Biochemist: The target is an MmcQ/YjbR family DNA-binding protein, with this sequence: MTLFDRKTFDRVLGEWPGVRFVDQWDSHVAKVGDKVFAVLGEREDWRLVVKCSEESFEILTSLEGIAQAPYFAKRKWISIGDHSPLEQEELEHYVRRSYELVAAGLTKKLRGELGIVIDNAPRL

The starting design is an 87-residue minibinder: RFEYYPAPYFMLYMAILDLYEEEENVDENEIFDRMYEFYEDNGVDEDEFFDFLEDLAETLAEKGYASPALQAAIARAKAAIEEEAAQ

Modelled complex:
């Protein structure tokens, strides 16, 4: 089973500090604090929506089945289809990166309260 | 509040929320462009879309993101759509 399976999605992401899930709009949404970092949807034009770095955006959107998330013209959010070439380990990496990028936008106080520790090494 | 809208509306909600969460001063044109692109792309019902825009404004206000730019963009989108429908 991959991250495109709801049970796998919840099991993997739910281990991370501060993660909560809510169902909205026929989609399964993962939040860190009060901010969304991943969306698991069932539409063809978006299956797994995550935030990514500018460098990762350029690389990933060149792959089949990965595109800029709809309406995020200036933001680095991508939609990963289940037919993309990413393996399970790669999917987990990029969802983890999304969690880190979004969590970095929380206040230092809130990260401390949630038990969130962000690795300070630059990464894609 | 958003449970009865078709799923594509969620991406528009997310995109506009992201503007407010990432920028100190959100530009009306940024908001309008996303609203109008969504309307053009999805072929949604006009009345449903207008109801959504009002619900969006209420939701953002509850989050502390209410601004003149949002209201101006909503008014502008409604006017543009109504003008197109009258042709």
């Amino acid at each position: 089973m991959t991250l495109f399976d709801r049970k796998t999605f919840d099991r993997v992401l739910g281990e991370w500090p501060g993660v909560r899930f809510v169902d909205q709009w026929d989609s399964h949404v993962a939040k860190v604090g009060d901010k969304v970092f991943a969306v698991l949807g069932e539409r063809e034009d978006w299956r797994l929506v995550v935030k990514c770095s500018e460098e990762s955006f350029e690389i990933l959107t060149s792959l089949e089945g990965i595109a800029q998330a709809p309406y995020f013209a200036k933001r680095k959010w991508i939609s990963i289809g289940d037919h993309s070439p990413l393996e399970q380990e790669e999917l987990e990496h990029y969802v983890r990166r999304s969690y880190e990028l979004v969590a970095a936008g929380l206040t230092k106080k809130l990260r401390g309260e949630l038990g969130i520790v962000i690795d300070n090494a630059p990464r894609l | 509040r958003f449970e009865y809208y078709p799923a594509p509306y969620f991406m528009l909600y997310m995109a506009i929320l992201d503007l407010y969460e990432e920028e100190e001063n959100v530009d009306e044109n940024e908001i309008f462009d996303r609203m109008y692109e969504f309307y053009e792309d999805n072929g949604v019902d006009e009345d449903e879309f207008f109801d959504f825009l009002e619900d969006l404004a209420e939701t953002l206000a509850e989050k502390g993101y209410a601004s003149p730019a949002l209201q101006a963009a909503i008014a502008r989108a409604k006017a543009a759509i109504e003008e197109e429908a009258a042709q």

How does it sit?

Structural biologist: All structures and binding changes here are computed, not measured in a lab. The binder's first helix lies across the target's strands and neighboring loops. Its Phe10, Met11, Met14 and Ala15 meet a largely nonpolar surface that includes the target's Trp25, Val39, Trp46, Tyr71 and Phe72. Farther along, acidic binder residues face the target's Lys35, Lys51 and Arg75, while the second helix flanks the target's Tyr71.

Biochemist: The binder's Phe10 rests against the target's Gln24, Trp25, Val29 and Val39. What does F10M do?

Structural biologist: It is predicted to be harmless, but no improvement, so Phe10 stays. Methionine keeps the target's Trp25 and Val39 and trades the other two for Trp46. A flexible hydrophobic chain can apparently stand in for the ring.

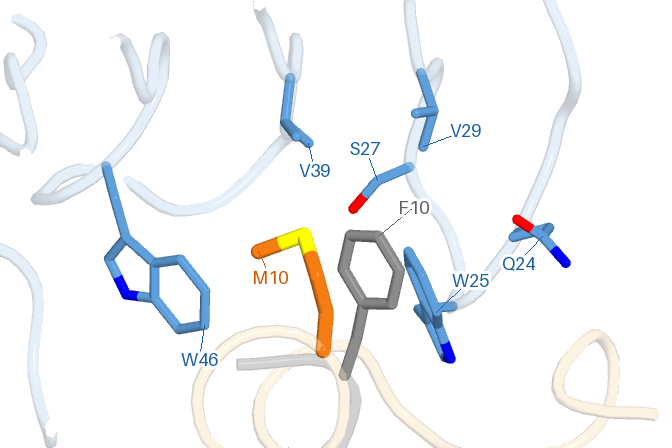
F10M near the target's Trp25, Val39 and Trp46, with the old side chain gray, the new one orange and target residues blue. In every panel, a dashed line is a polar contact in that particular model; some don't hold up in repeat predictions, and the text doesn't count them.

Biochemist: What about D18H? Asp18 touches the target's Phe72 and forms a salt bridge with its Arg75.

Structural biologist: The mutant ranks far lower and is dropped. It has no reliable docked position, so I can only infer that the rigid histidine ring fits poorly there.

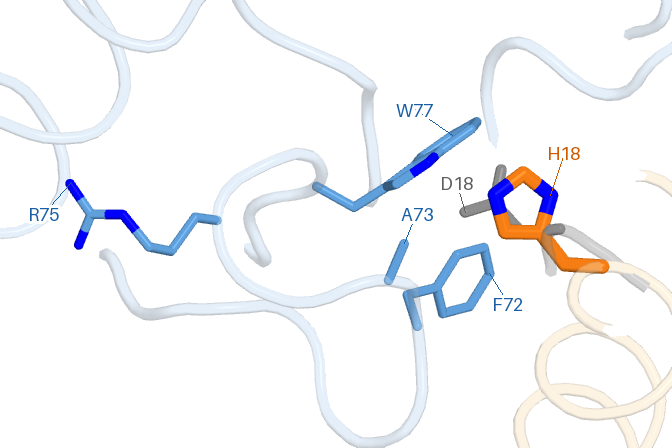
D18H with the target's Phe72, Arg75 and Trp77.

Biochemist: In the second helix, Arg34 hydrogen-bonds to the backbone of the target's Tyr71. How does R34I fare?

Structural biologist: The modelled interaction gets stronger, making this the current lead. Isoleucine only grazes the target's Tyr71 and Ala73, so the contacts don't explain the gain.

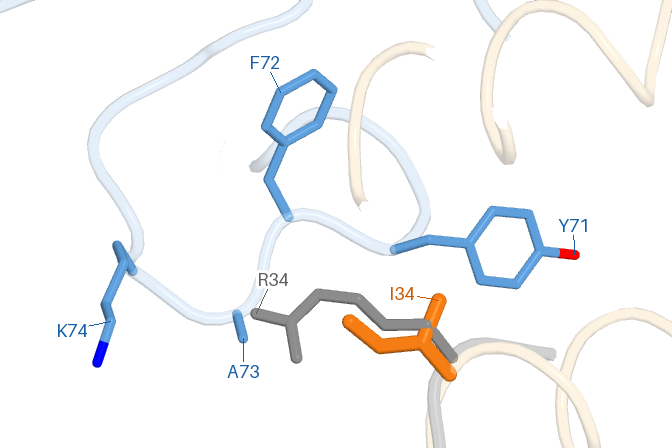
R34I beside the target's Tyr71, Phe72 and Ala73.

Biochemist: Ala7 now lies against the target's Arg43. What happens with A7R?

Structural biologist: That is expected to reduce affinity, and alanine stays. The arginine reaches the target's Trp46 as well as Arg43, but the binder's Pro8 loses Arg43 and its Phe10 loses the target's Ser27. A long, positive side chain beside another arginine may unsettle this end of the helix.

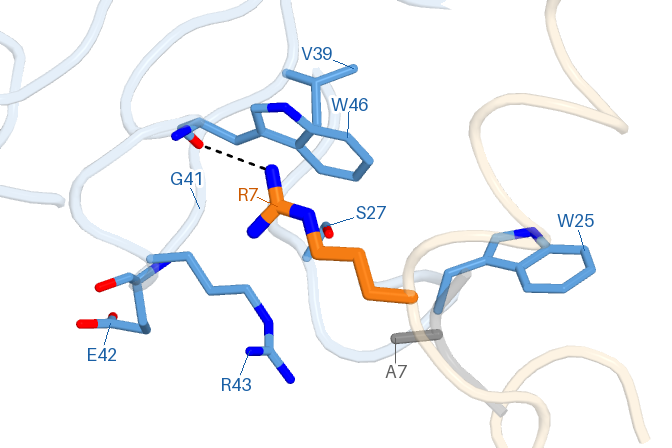
A7R near the target's Arg43 and Trp46.

Biochemist: In the current lead, Asp18 touches the target's Phe72 and hydrogen-bonds to its Trp77. And D18Q?

Structural biologist: It is predicted to be helpful and is carried forward. Glutamine lies against both rings. The binder's Glu22 takes over hydrogen bonding to Trp77, its Glu21 gains a salt bridge with the target's Lys35, and its Phe10 reaches the target's Trp46. This aromatic spot may prefer a neutral side chain, provided it is less bulky in shape than histidine's ring.

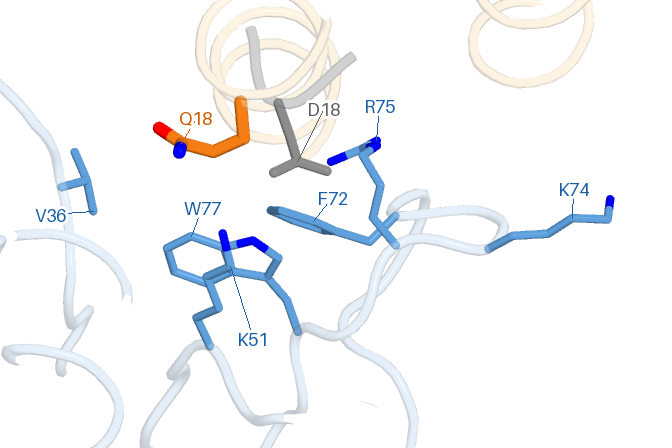
D18Q with the target's Phe72 and Trp77.

Biochemist: Take M11Q, A15K and E22L together. On the target, Met11 touches Trp46, Pro70 and Tyr71, Ala15 touches Tyr71 and Phe72, and Glu22 bonds with Lys51 and Trp77.

Structural biologist: The modelled interaction gets much weaker, with no trustworthy arrangement, and none is kept. Two nonpolar contacts turn polar while a salt-bridging acid disappears. Any of these could matter, and this mutant cannot separate them.

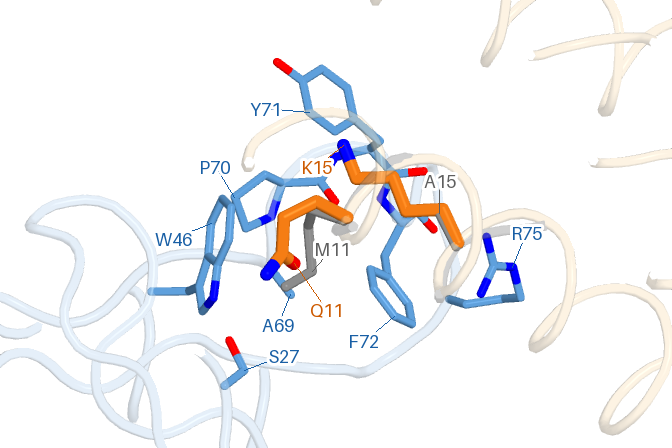
M11Q and A15K laid onto the earlier design's pose, near the target's Trp46, Pro70, Tyr71 and Phe72.

Biochemist: The binder's Asp33 has no consistent contact with the target. Does D33E matter?

Structural biologist: It ranks about the same, so Asp33 remains. Glutamate makes no lasting contact either, as one might expect from swapping similar acids away from the interface.

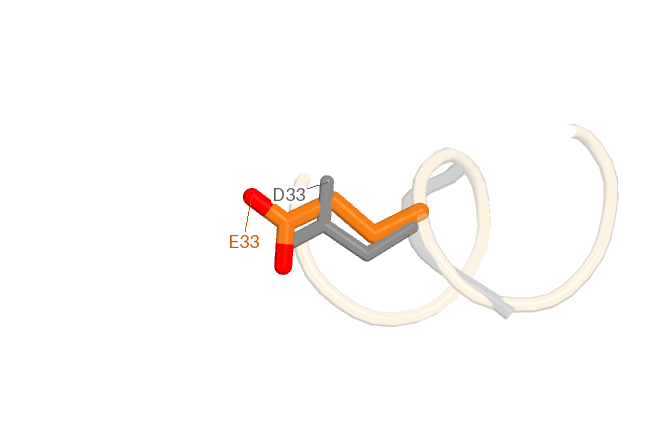
D33E, with no target residue close enough to be drawn.

Biochemist: How about Y9W, L19V and E21D combined? Tyr9 brushes the target's Trp25, Leu19 touches its Arg75, and Glu21 pairs with its Lys35.

Structural biologist: Together they are predicted to be harmful and are set aside. Tryptophan finds no stable partner, valine still touches Arg75, and aspartate meets Lys35 without the salt bridge. The binder's Tyr5 also loses a backbone hydrogen bond to Trp25. The shorter acid may lack the reach, though no single mutation can be blamed.

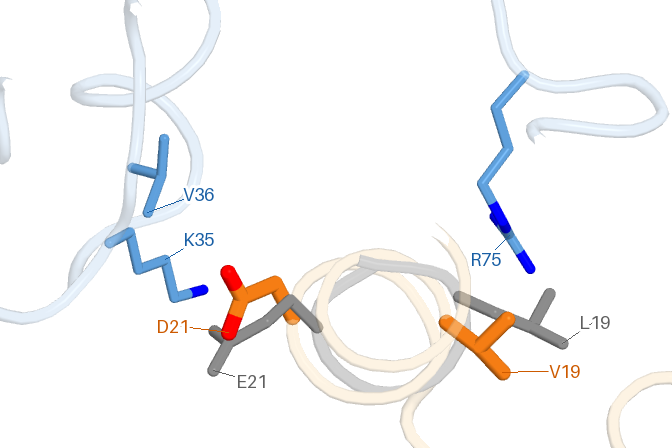
E21D and L19V with the target's Lys35, Val36 and Arg75.

Biochemist: And E21R alone, at that salt bridge with the target's Lys35?

Structural biologist: It ranks far lower, and Glu21 stays. The prediction settles on no clear binding mode. Reversing the charge probably replaces attraction with repulsion in a lysine-rich part of the target.

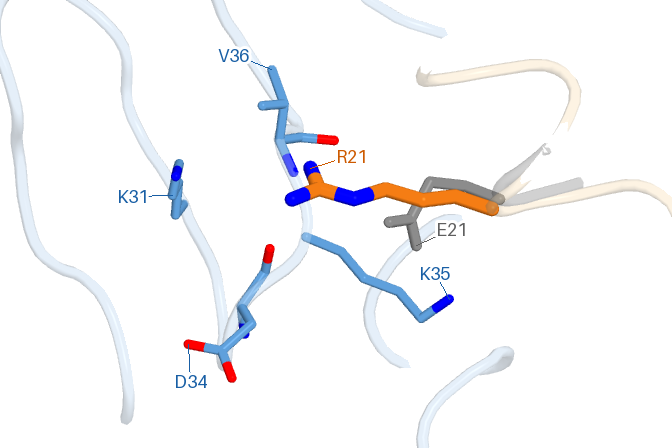
E21R laid onto the earlier design's pose, near the target's Lys31, Asp34 and Lys35.

Biochemist: Glu37 leans on the target's Tyr71. What does E37R do?

Structural biologist: The modelled interaction is essentially unchanged, and so is the current lead. Arginine leans on the same ring, suggesting that this contact uses the side chain's hydrocarbon stem more than its charge.

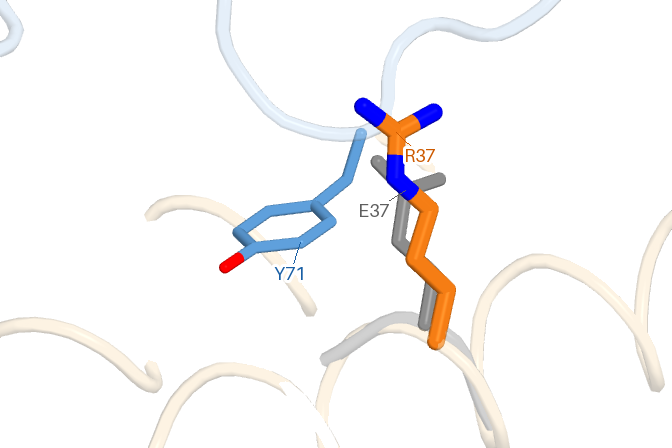
E37R beside the target's Tyr71.

Biochemist: Glu22 has a salt bridge to the target's Lys51 and a hydrogen bond to its Trp77. What comes of E22Y?

Structural biologist: It is expected to reduce affinity sharply and is not kept. Tyrosine makes only glancing contact with the target's Lys35, Lys51 and Val102. Both bonds go, as does the salt bridge from the binder's Glu21. The ring seems a poor substitute for a carboxylate.

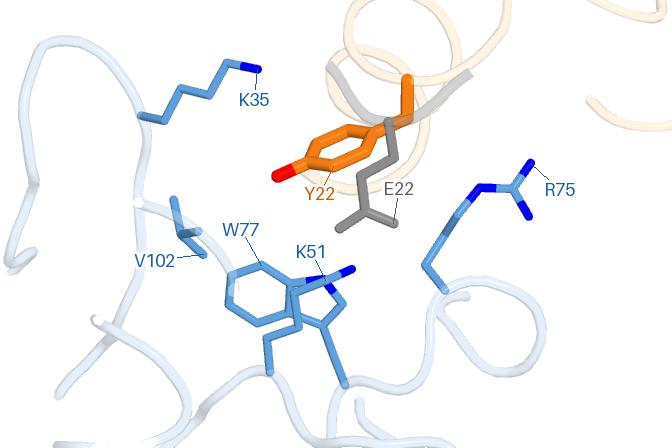
E22Y among the target's Lys35, Lys51, Trp77 and Val102.

Biochemist: Phe10 now touches the target's Gln24, Trp25, Ser27, Val29, Val39 and Trp46. What about F10Q?

Structural biologist: That mutant ranks far lower and cannot be placed with confidence, so Phe10 stays. Glutamine is close in size to the tolerated methionine, which suggests the trouble is burying a polar amide in a greasy pocket.

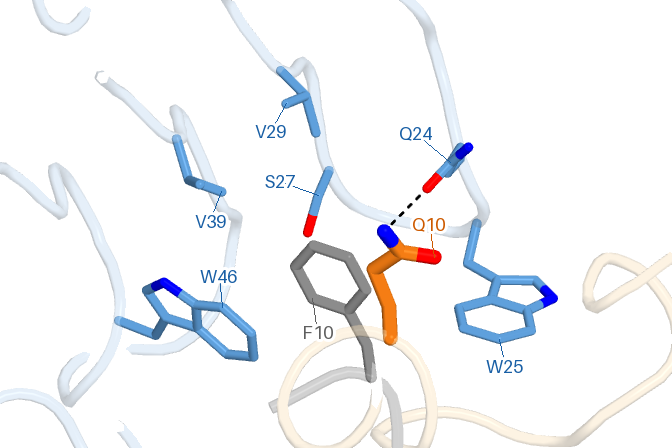
F10Q with the target's Trp25, Val29, Val39 and Trp46.

Biochemist: And E22R, replacing the acid that bonds with the target's Lys51 and Trp77?

Structural biologist: The modelled interaction gets far weaker, without a dependable docking, and it is discarded. Arginine would bring positive charge near the target's Lys51 and Arg75. Every mutant lacking Glu22 has fared badly, consistent with a need for an acid here.

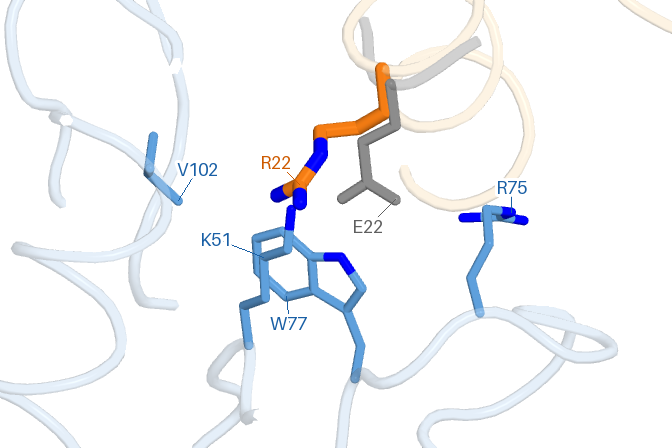
E22R laid onto the earlier design's pose, near the target's Lys51, Arg75 and Trp77.

Biochemist: Ile34 only skims the target's Tyr71 and Ala73. What happens with I34R, which restores the starting residue?

Structural biologist: It is expected to enhance affinity greatly and becomes the current lead. Arginine lies along the target's Tyr71, Phe72 and Ala73. The binder's Leu19 and Glu23 reach the target's Lys74, and Glu23 forms a salt bridge with its Lys76.

Removing this same arginine was predicted to help earlier, but the binder then had Asp18 and now has Gln18. The positions may be coupled through the target loop they both touch, although variability in the predictions could contribute.

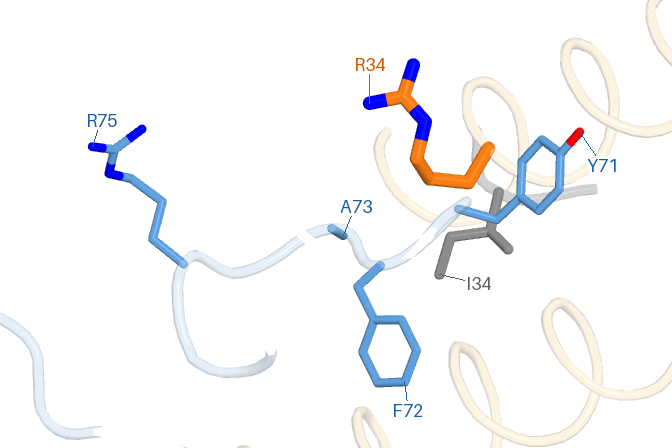
I34R beside the target's Tyr71, Phe72 and Ala73.

Biochemist: Pro6, just before the first helix, makes a backbone hydrogen bond to the target's Trp25. How does P6S do?

Structural biologist: It is predicted to be very harmful, so proline stays. Serine hardly meets Trp25, and the binder's Pro8, Tyr9 and Glu30 lose contacts, although others appear elsewhere. Proline's rigidity may hold this loop in a shape that suits the tryptophan.

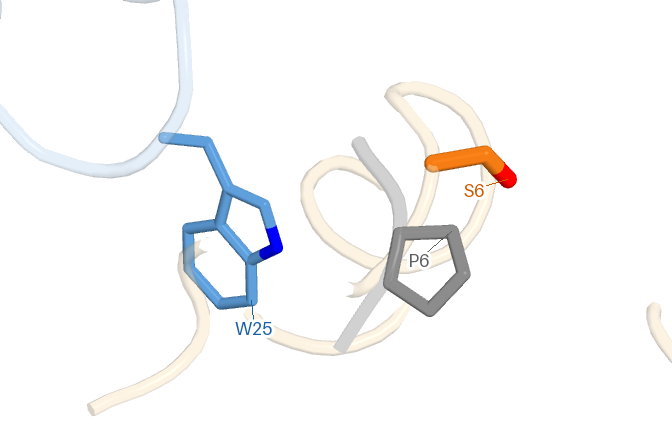
P6S next to the target's Trp25.

Biochemist: What about M14L, Q18V and Q71D together? Met14 touches the target's Val36 and Phe72, and Gln18 its Phe72 and Trp77. The binder's Gln71, in its fourth helix, has no regular target contact.

Structural biologist: The mutant ranks higher, and all three are kept. Leucine adds the target's Val39 to methionine's partners, valine keeps both aromatic contacts, and Asp71 stays clear of the target. The binder's Glu3 also gains a hydrogen bond to the backbone of the target's Trp25. Snugger hydrophobic packing is a plausible reason, but no mutation can be credited alone.

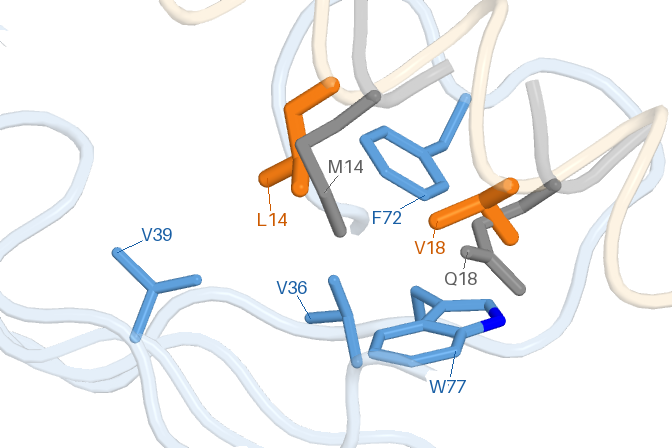
M14L and Q18V with the target's Val36, Val39, Phe72 and Trp77.

Biochemist: Which design is best overall?

Structural biologist: That one, which ranks far above the start and has a confidently predicted interface. Its net mutations are M14L, D18V and Q71D, giving this sequence: RFEYYPAPYFMLYLAILVLYEEEENVDENEIFDRMYEFYEDNGVDEDEFFDFLEDLAETLAEKGYASPALDAAIARAKAAIEEEAAQ

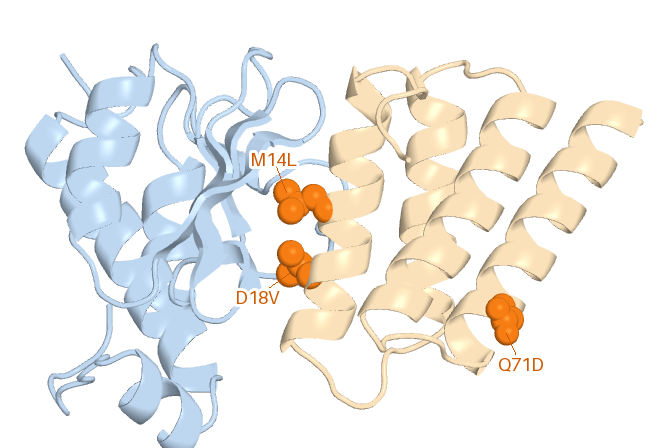
The whole final complex, with the target pale blue, the binder pale orange and the side chains that differ from the start as orange spheres.

Biochemist: So what does this target want from a binder?

Structural biologist: The predictions favor a helix with a hydrophobic face and an acidic end. Binder position 10 needs a large nonpolar side chain, phenylalanine or methionine, for the pocket by the target's Trp25 and Val39. The binder's Met11, Leu14 and Ala15 extend that face toward the target's Tyr71 and Phe72, though none is tested alone. Position 18 does best with a modest, neutral side chain, glutamine or valine, against the target's Phe72 and Trp77.

Glutamates are favored at binder positions 21 and 22, facing the target's Lys35 and Lys51. So are proline at 6 and, at least alongside Gln18, arginine at 34. Positions 33 and 37 tolerate the swaps tried. The predictions argue against arginine at 7, 21 or 22, a polar amide at 10, histidine at 18, tyrosine at 22 and serine at 6.